Designing a minibinder against translation initiation factor 1A

A protein surface that mixes charged and greasy groups poses an awkward problem: a binder must cover the nonpolar side chains without stripping water from charges that it cannot pair. The site on translation initiation factor 1A from Nanoarchaeales was such a surface, combining a valine-bearing strand, a helix end with lysines and a leucine, and a loop of glutamates and aromatic rings.

The target sequence, possibly a single domain of the protein, was: MKLKIVTVKIGDERVELAIPEEDEVIGIVEQALGWAHYRVKCFDGVERICRVPRPRRWTKDKFRFNVAEGNYVLVKPWPNSKDKGDIIYKYDRKQVEALKKLGYLEEEF

The starting binder, 79 residues long, was: QNKYYYQLKNFKRRLRSHGYIKEMDFDADFLAEVEQLIQLAQAAGDDEAGLREVKRRKRKLLRRYRKAILEYLQKQNQQ

Computed backbone of the complex, before any changes:
Amino acid sequence: MKLKIVTVKIGDERVELAIPEEDEVIGIVEQALGWAHYRVKCFDGVERICRVPRPRRWTKDKFRFNVAEGNYVLVKPWPNSKDKGDIIYKYDRKQVEALKKLGYLEEEF
Amino acid sequence: QNKYYYQLKNFKRRLRSHGYIKEMDFDADFLAEVEQLIQLAQAAGDDEAGLREVKRRKRKLLRRYRKAILEYLQKQNQQ
């Protein structure tokens, strides 16, 4: 429900990754700000202060949000604060390659 | 030239030179629209209204590309 997951074939490998919904944007982490807050340059041209949300106790979501500078992430901007958002997904190297083929790393600004 | 002109020229180059998926044929209408949008960006110069239109159409063009390439890559999974 929250993430739109697709599986695509890159070479001989199947790569599973989240792709953006209408209210989501991809970005690159520019700076760690402490305690799961990050400055993210998003591909819609907006620089955002983003947080990694704490998982709910009962959901047991196991996000590997070891986010660092240079990582590609999926951001959900806050509805009433265009310069803030939540990091909801982190891309690994092969997933970034898939994003490139899918056209999600083209600059829109 | 404005940044949209260069972004569109680079996009066209990648479509033709394998910066993306080589196996996918883009139809003539799509490629013609890419070329038309490059010309629109060149004509817009620094005109704000022209640049806004170029940006709007570029966004639509990328959405069409993403849909097409996703469908192609997902069909590859069926083989």

All structures and binding outcomes described here were predictions, and none was checked by experiment.

In the starting model, the binder's third helix ran across the site. Its Lys58, Leu62 and Arg66 met the target's acidic loop, its Tyr65, Ile69 and Leu70 gathered around target Leu102, and its Leu73 and Asn77 reached the strand. The binder's first helix also met the acidic loop, with Arg14 forming a salt bridge to target Glu106. A script chose substitutions in the binder, and each mutant was built on and compared with the current lead, meaning the best design up to that point.

Q7M replaced a glutamine in the first helix that hydrogen-bonded to the backbone of target Phe109. The mutant was predicted to bind more weakly and was set aside. It could not be placed reliably on the target, so its contacts were unknown. Methionine lacks glutamine's amide, whose hydrogen bond may have mattered in this starting interface.

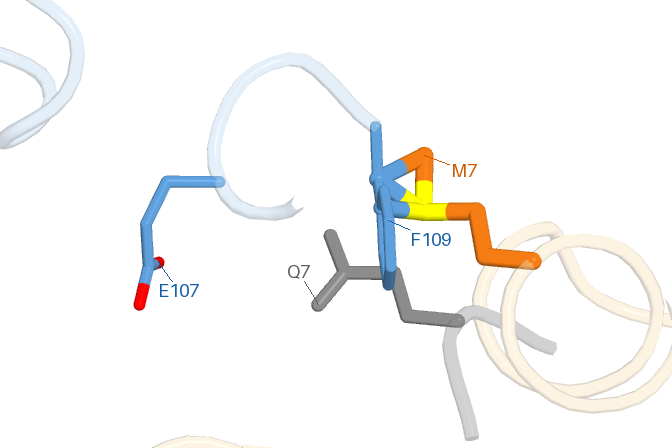
Q7M is shown with the old side chain in gray, the new one in orange, and target Glu107 and Phe109 in blue. Throughout, dashed lines are the polar contacts of just the one model drawn; the text follows the consensus of the predictions, so the two can differ.

L73I changed a third-helix leucine that rested against target Val8. Predicted affinity fell sharply, and no dependable arrangement of the complex emerged. Isoleucine has the same atoms as leucine but branches next to the backbone, which may have strained the helix or spoiled its fit against the strand.

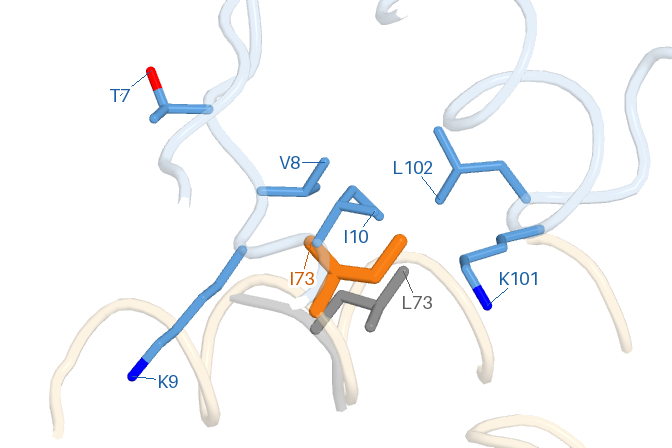
L73I is overlaid on the earlier pose, near target Val8, Lys9 and Leu102.

L62N put a short amide in place of the third-helix leucine lying against target Glu106. It was computed to be unfavorable, with the binder's position left uncertain. Glutamate has a nonpolar stem beneath its charged tip, and leucine probably covered that stem better than asparagine could.

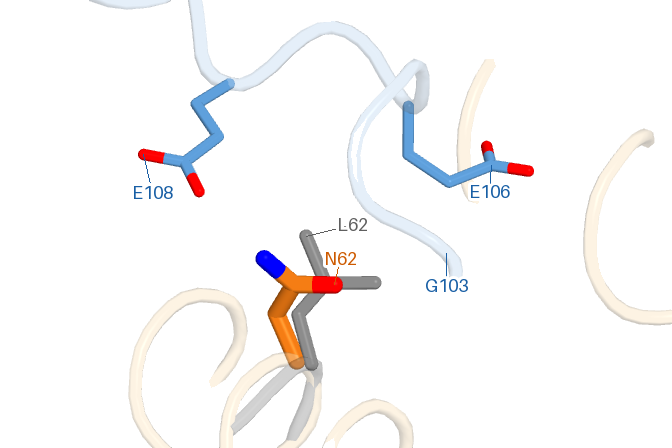
L62N is overlaid on the earlier pose, with target Gly103, Glu106 and Glu108.

L62A and N77H came together, changing the same leucine beside target Glu106 and an asparagine, late in the third helix, that hydrogen-bonded to the backbone of target Thr7. The pair was predicted to be very damaging and gave no trustworthy complex. Lost packing, a lost hydrogen bond or both could have been responsible.

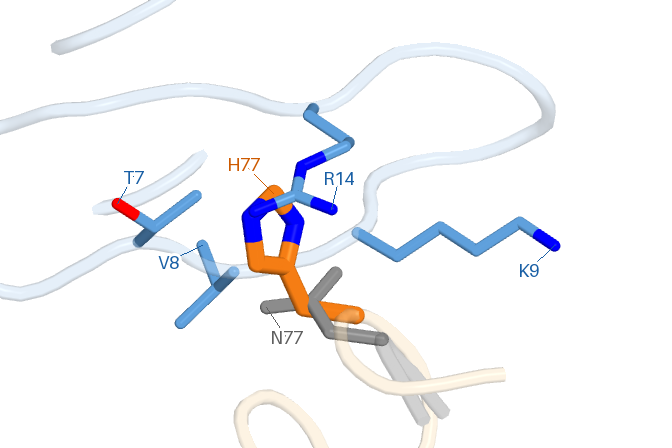
N77H is overlaid on the earlier pose, beside target Thr7, Val8, Lys9 and Arg14.

I69F introduced an aromatic ring where a third-helix isoleucine touched target Leu102. This mutant was predicted to bind much more weakly. Its placement was unreliable, but a plausible reading was that the ring needed more room than the gap between the two proteins allowed.

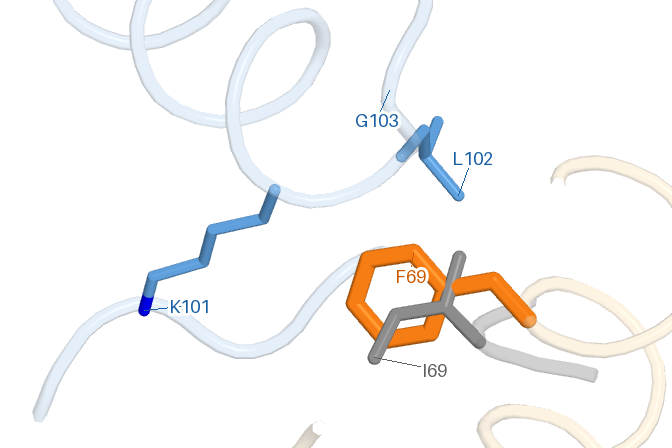
I69F is shown with target Lys101, Leu102 and Gly103.

I69L kept the size of that isoleucine against target Leu102 but moved its branch point. Predicted affinity again fell steeply, with no well-defined complex, and the starting design remained the current lead. Added volume could not explain this result. Perhaps leucine, like phenylalanine, carried its bulk too far out from the helix.

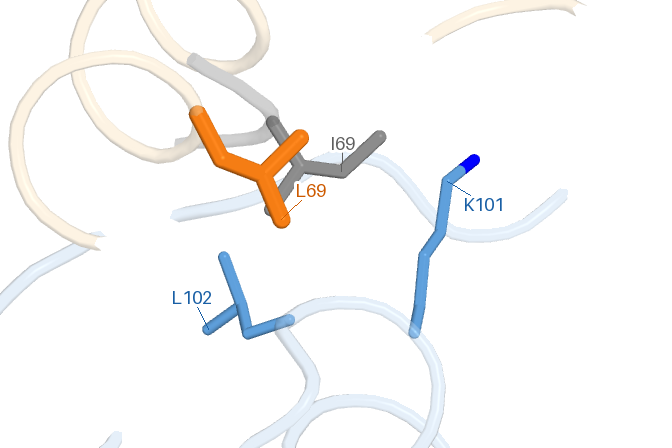
I69L is shown next to target Lys101 and Leu102.

Y20H altered a binder loop tyrosine that leaned on target Lys100 and Lys101. It was predicted to be harmful, and the binding geometry was unresolved. The smaller, more polar histidine ring may have been a poorer partner for the long hydrocarbon stems of the lysines.

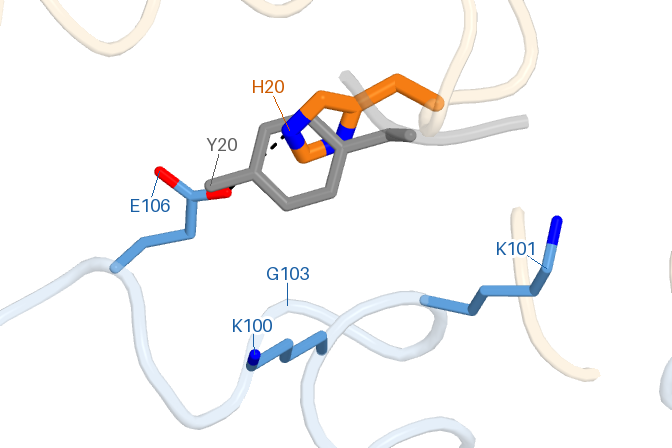
Y20H is shown with target Lys100, Lys101, Gly103 and Glu106.

K58W exchanged a third-helix lysine, hydrogen-bonded to the backbone of target Glu107, for tryptophan. The mutant was predicted to bind more tightly and became the current lead. Trp58 kept a hydrogen bond to that backbone while also lying against target Glu106, Glu108 and Phe109. Binder Tyr4, Gln7 and Lys55 now packed around Phe109, whereas binder Lys3 lost contact with it. Tryptophan offers both a hydrogen-bond donor and a broad flat face, which apparently outweighed giving up a positive charge beside an acidic loop.

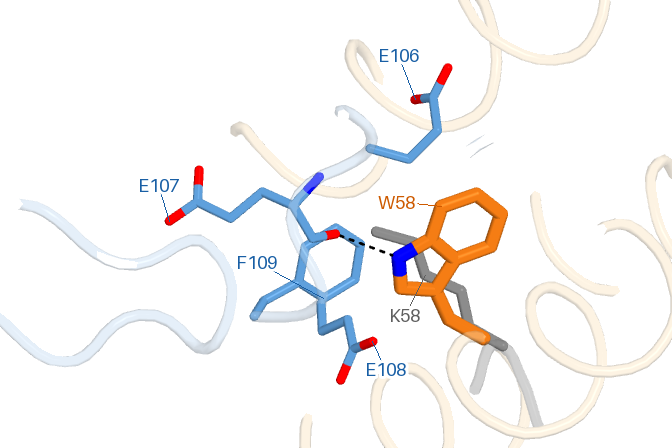
K58W is shown with target Glu106, Glu107, Glu108 and Phe109.

L73Y placed tyrosine at the leucine that by now touched both Val8 and Leu102 of the target. It was predicted to be tolerated, with no clear gain, so leucine stayed. Tyr73 held on to Val8 but not Leu102. Taken with L73I, this suggested that the position was less sensitive to bulk than to branching near the backbone.

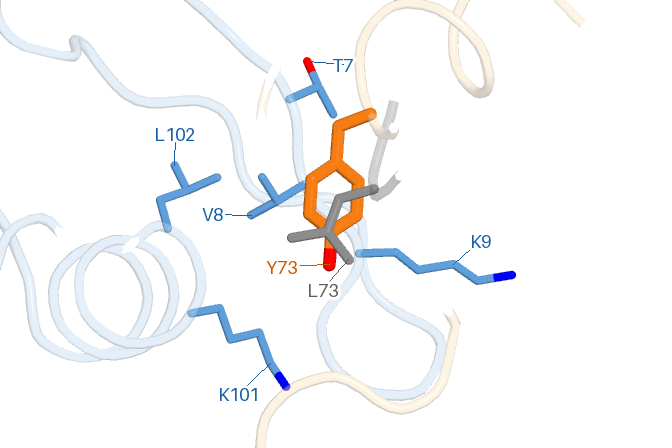
L73Y is shown near target Thr7, Val8, Lys9 and Leu102.

H18D introduced a negative charge at a binder loop histidine that had no stable contact with the target. It was computed to be strongly unfavorable, and the binder had no convincing position on the target. The contacts did not explain this result.

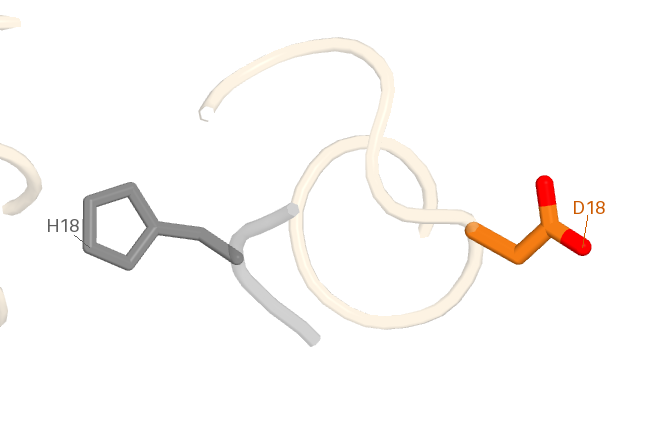
H18D is overlaid on the earlier pose, with no target residue close enough to draw.

I69A trimmed the isoleucine facing target Leu102 to a methyl group. Predicted affinity rose greatly, and this mutant, which also carried K58W, became the current lead. Ala69 still touched Leu102, and binder Leu73 gained a backbone-to-backbone hydrogen bond with target Lys9. In exchange, binder Trp58 lost its packing with target Glu108, and binder Asn77 lost its bonds to the backbone of target Thr7 and Lys9. The small side chain probably let the helix settle closer to the target, a reading that also fitted I69F and I69L.

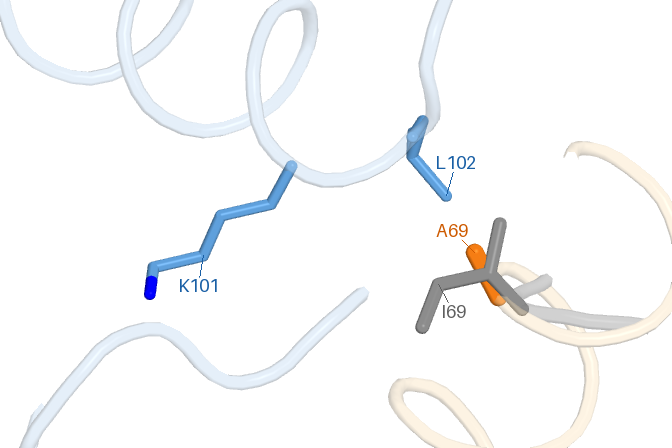
I69A is shown beside target Lys101 and Leu102.

L62Q and Q74D changed the leucine against target Glu106 and a third-helix glutamine that only grazed target Val6, Thr7 and Val8. The mutant was predicted to bind more weakly and was dropped. Gln62 hydrogen-bonded to the backbone of Glu106, while Asp74 made no lasting contact. Binder Arg66 lost its salt bridge to target Glu108, and binder Leu73 its backbone bond to target Lys9. The new hydrogen bond seemingly did not repay these losses, though neither substitution could be blamed alone.

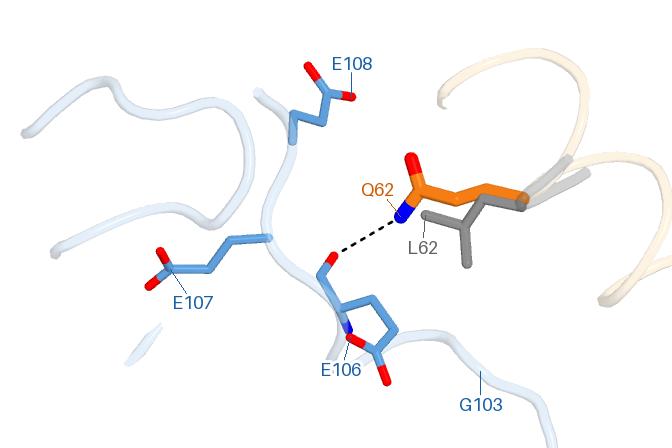
L62Q is shown with target Gly103, Glu106, Glu107 and Glu108.

H18D was then paired with N77L. Binder His18 still had no regular partner, while Asn77 now touched and hydrogen-bonded to target Arg14. The pair was predicted to be advantageous, and both substitutions entered the current lead. Asp18 made a backbone hydrogen bond to target Lys101, and Leu77 spread across target Thr7, Val8, Lys9 and Arg14. Nonpolar packing along the strand was a plausible source of the gain, given how H18D had fared alone. However, that mutant predated I69A, and N77L was never tried by itself, so the credit could not be divided.

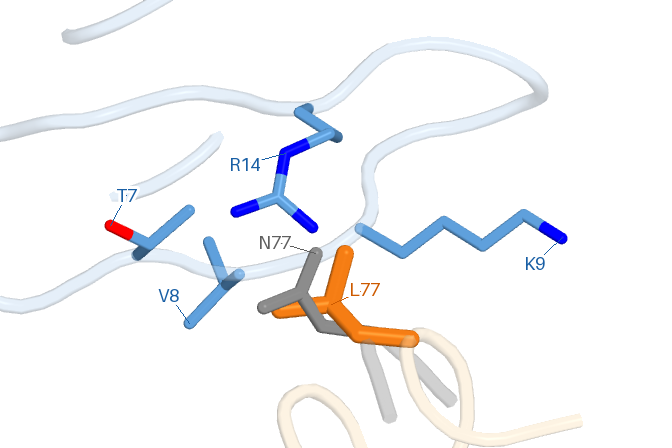
N77L is shown with target Thr7, Val8, Lys9 and Arg14.

K75R swapped one positive side chain for another at a third-helix position with no persistent target contact. It was predicted to be harmless but brought no clear benefit and was not kept. Arg75 did not engage the target either, which probably explained the lack of effect.

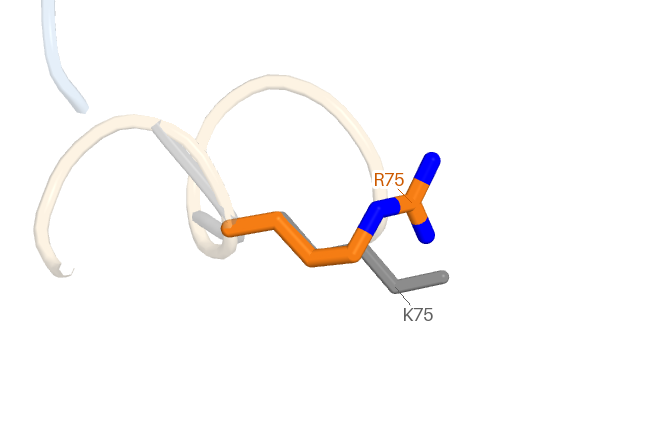
K75R is shown with no target residue near enough to draw.

Q76L replaced a third-helix glutamine that lay against target Lys9. It was predicted to be very harmful, and the model gave no reliable view of the new contacts. A polar amide may have suited the surroundings of that charged lysine better than a purely greasy side chain did.

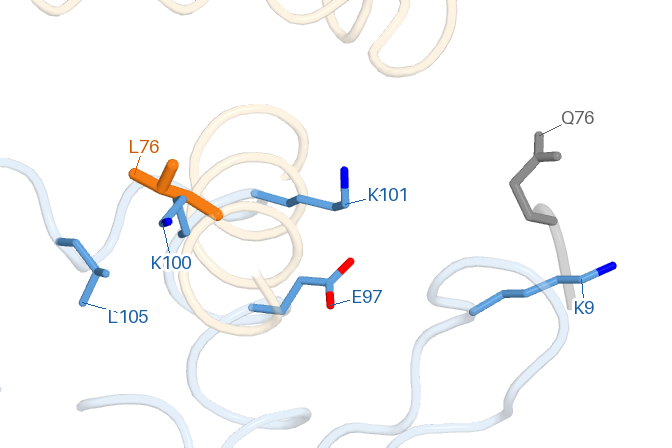
Q76L is overlaid on the earlier pose, near target Lys9, Glu97, Lys100 and Lys101.

Q7A shortened the first-helix glutamine, which at this stage hydrogen-bonded to the backbone of target Glu107 and touched target Phe109. Predicted affinity was essentially unchanged, and glutamine was retained. Ala7 still met Phe109, which gained packing from binder Lys3 and a bond to its backbone from binder Lys55. In the binder's loop, Tyr20 shifted its packing from target Lys100 to Lys101 and lost its bond to target Glu106, and Asp18 lost its bond to Lys101. The glutamine amide thus seemed dispensable here. Q7M may have fared differently because methionine is bulkier, or because binder Trp58 was not yet there to hold the acidic loop.

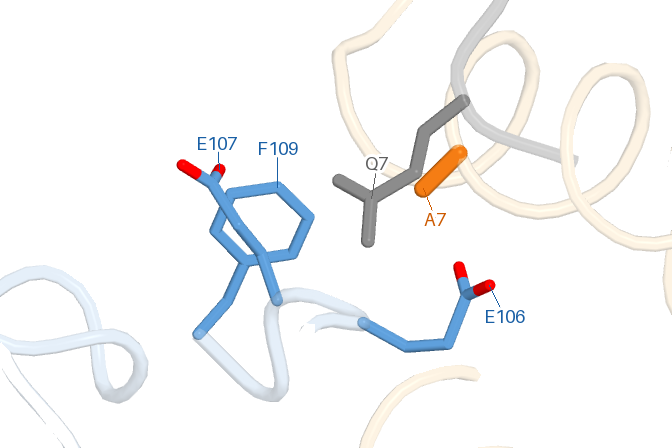
Q7A is shown with target Glu106, Glu107 and Phe109.

Y4W enlarged a first-helix tyrosine that sat against target Phe109. The mutant was predicted to bind far more weakly, with no credible placement on the target. Several binder side chains already surrounded Phe109, so a larger ring may not have fitted.

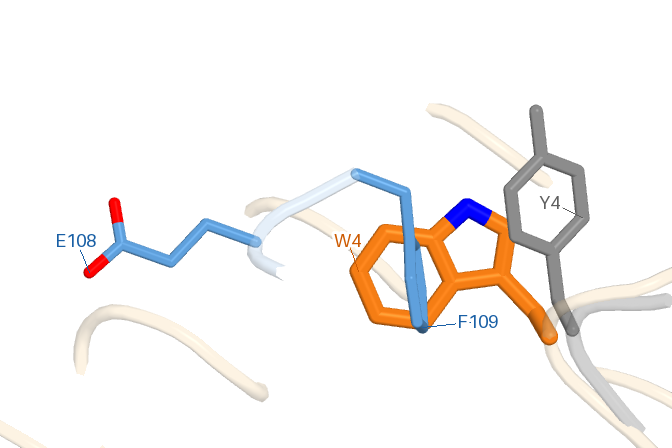
Y4W is overlaid on the earlier pose, beside target Glu108 and Phe109.

F11L and Q74T changed a first-helix phenylalanine resting on target Glu106 and the glutamine that brushed target Val6, Thr7 and Val8. The combination was computed to be unfavorable and was not carried forward. Leu11 scarcely reached Glu106, and Thr74 only skimmed Thr7 and Val8. Binder Asp18 and Tyr20 lost their backbone hydrogen bonds to target Lys101, and Tyr20 also left target Lys100. Removing the ring may have loosened this region, but the effects of the two substitutions were not separated.

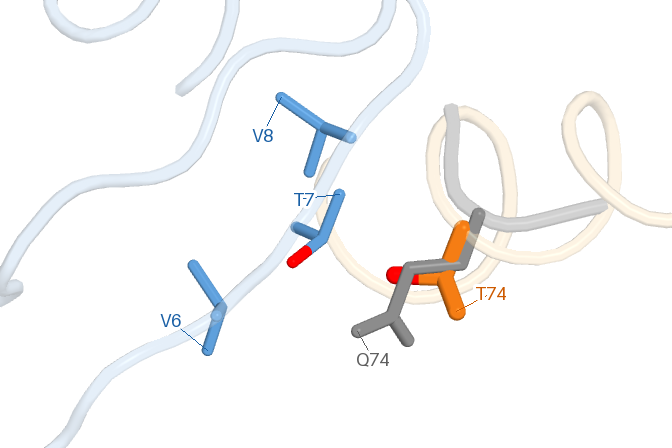
Q74T is shown with target Val6, Thr7 and Val8.

The best design overall carried H18D, K58W, I69A and N77L. It was predicted to bind much more tightly than the starting design, and its interface was modelled with confidence.

Its sequence was: QNKYYYQLKNFKRRLRSDGYIKEMDFDADFLAEVEQLIQLAQAAGDDEAGLREVKRRWRKLLRRYRKAALEYLQKQLQQ

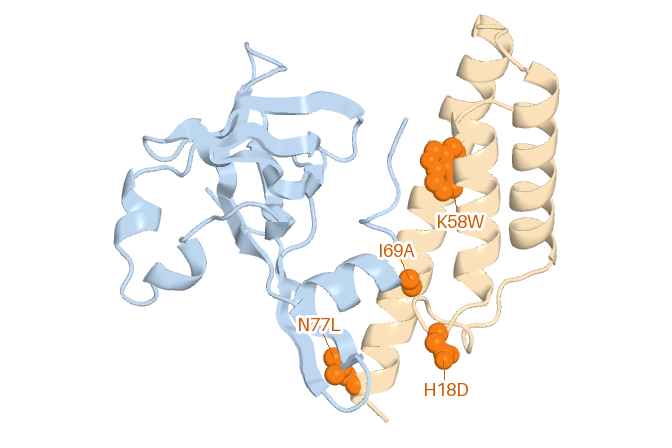
The whole final complex is shown with the target in pale blue, the binder in pale orange, and side chains that differ from the start as orange spheres.

At the target's acidic loop, the predictions favored broad packing surfaces combined with well-placed polar groups. Binder Trp58 covered target Glu106 and Phe109 while bonding to the loop's backbone. Binder Phe11 and Leu62 also lay against Glu106, Tyr4 and Leu8 helped enclose Phe109, and the binder's Arg14 and Arg66 paired with target Glu106 and Glu108, respectively. At the target's helix, the predictions favored a small alanine at binder position 69, flanked by Tyr65 and Leu70, and tyrosine over histidine at position 20. Along the strand, they favored leucine or tyrosine at binder position 73, glutamine over leucine at 76, and leucine at 77, at least together with Asp18.

The substitutions predicted to be worth avoiding were phenylalanine or leucine at binder position 69, isoleucine at 73, tryptophan at 4 and, in the designs where they were tried alone, methionine at 7 and aspartate at 18. Every mutant that replaced Leu62 or Phe11 also lost predicted affinity, although only L62N did so without a second change. Overall, the models favored a large aromatic side chain where the third helix met the acidic loop and a very small one where it crossed target Leu102.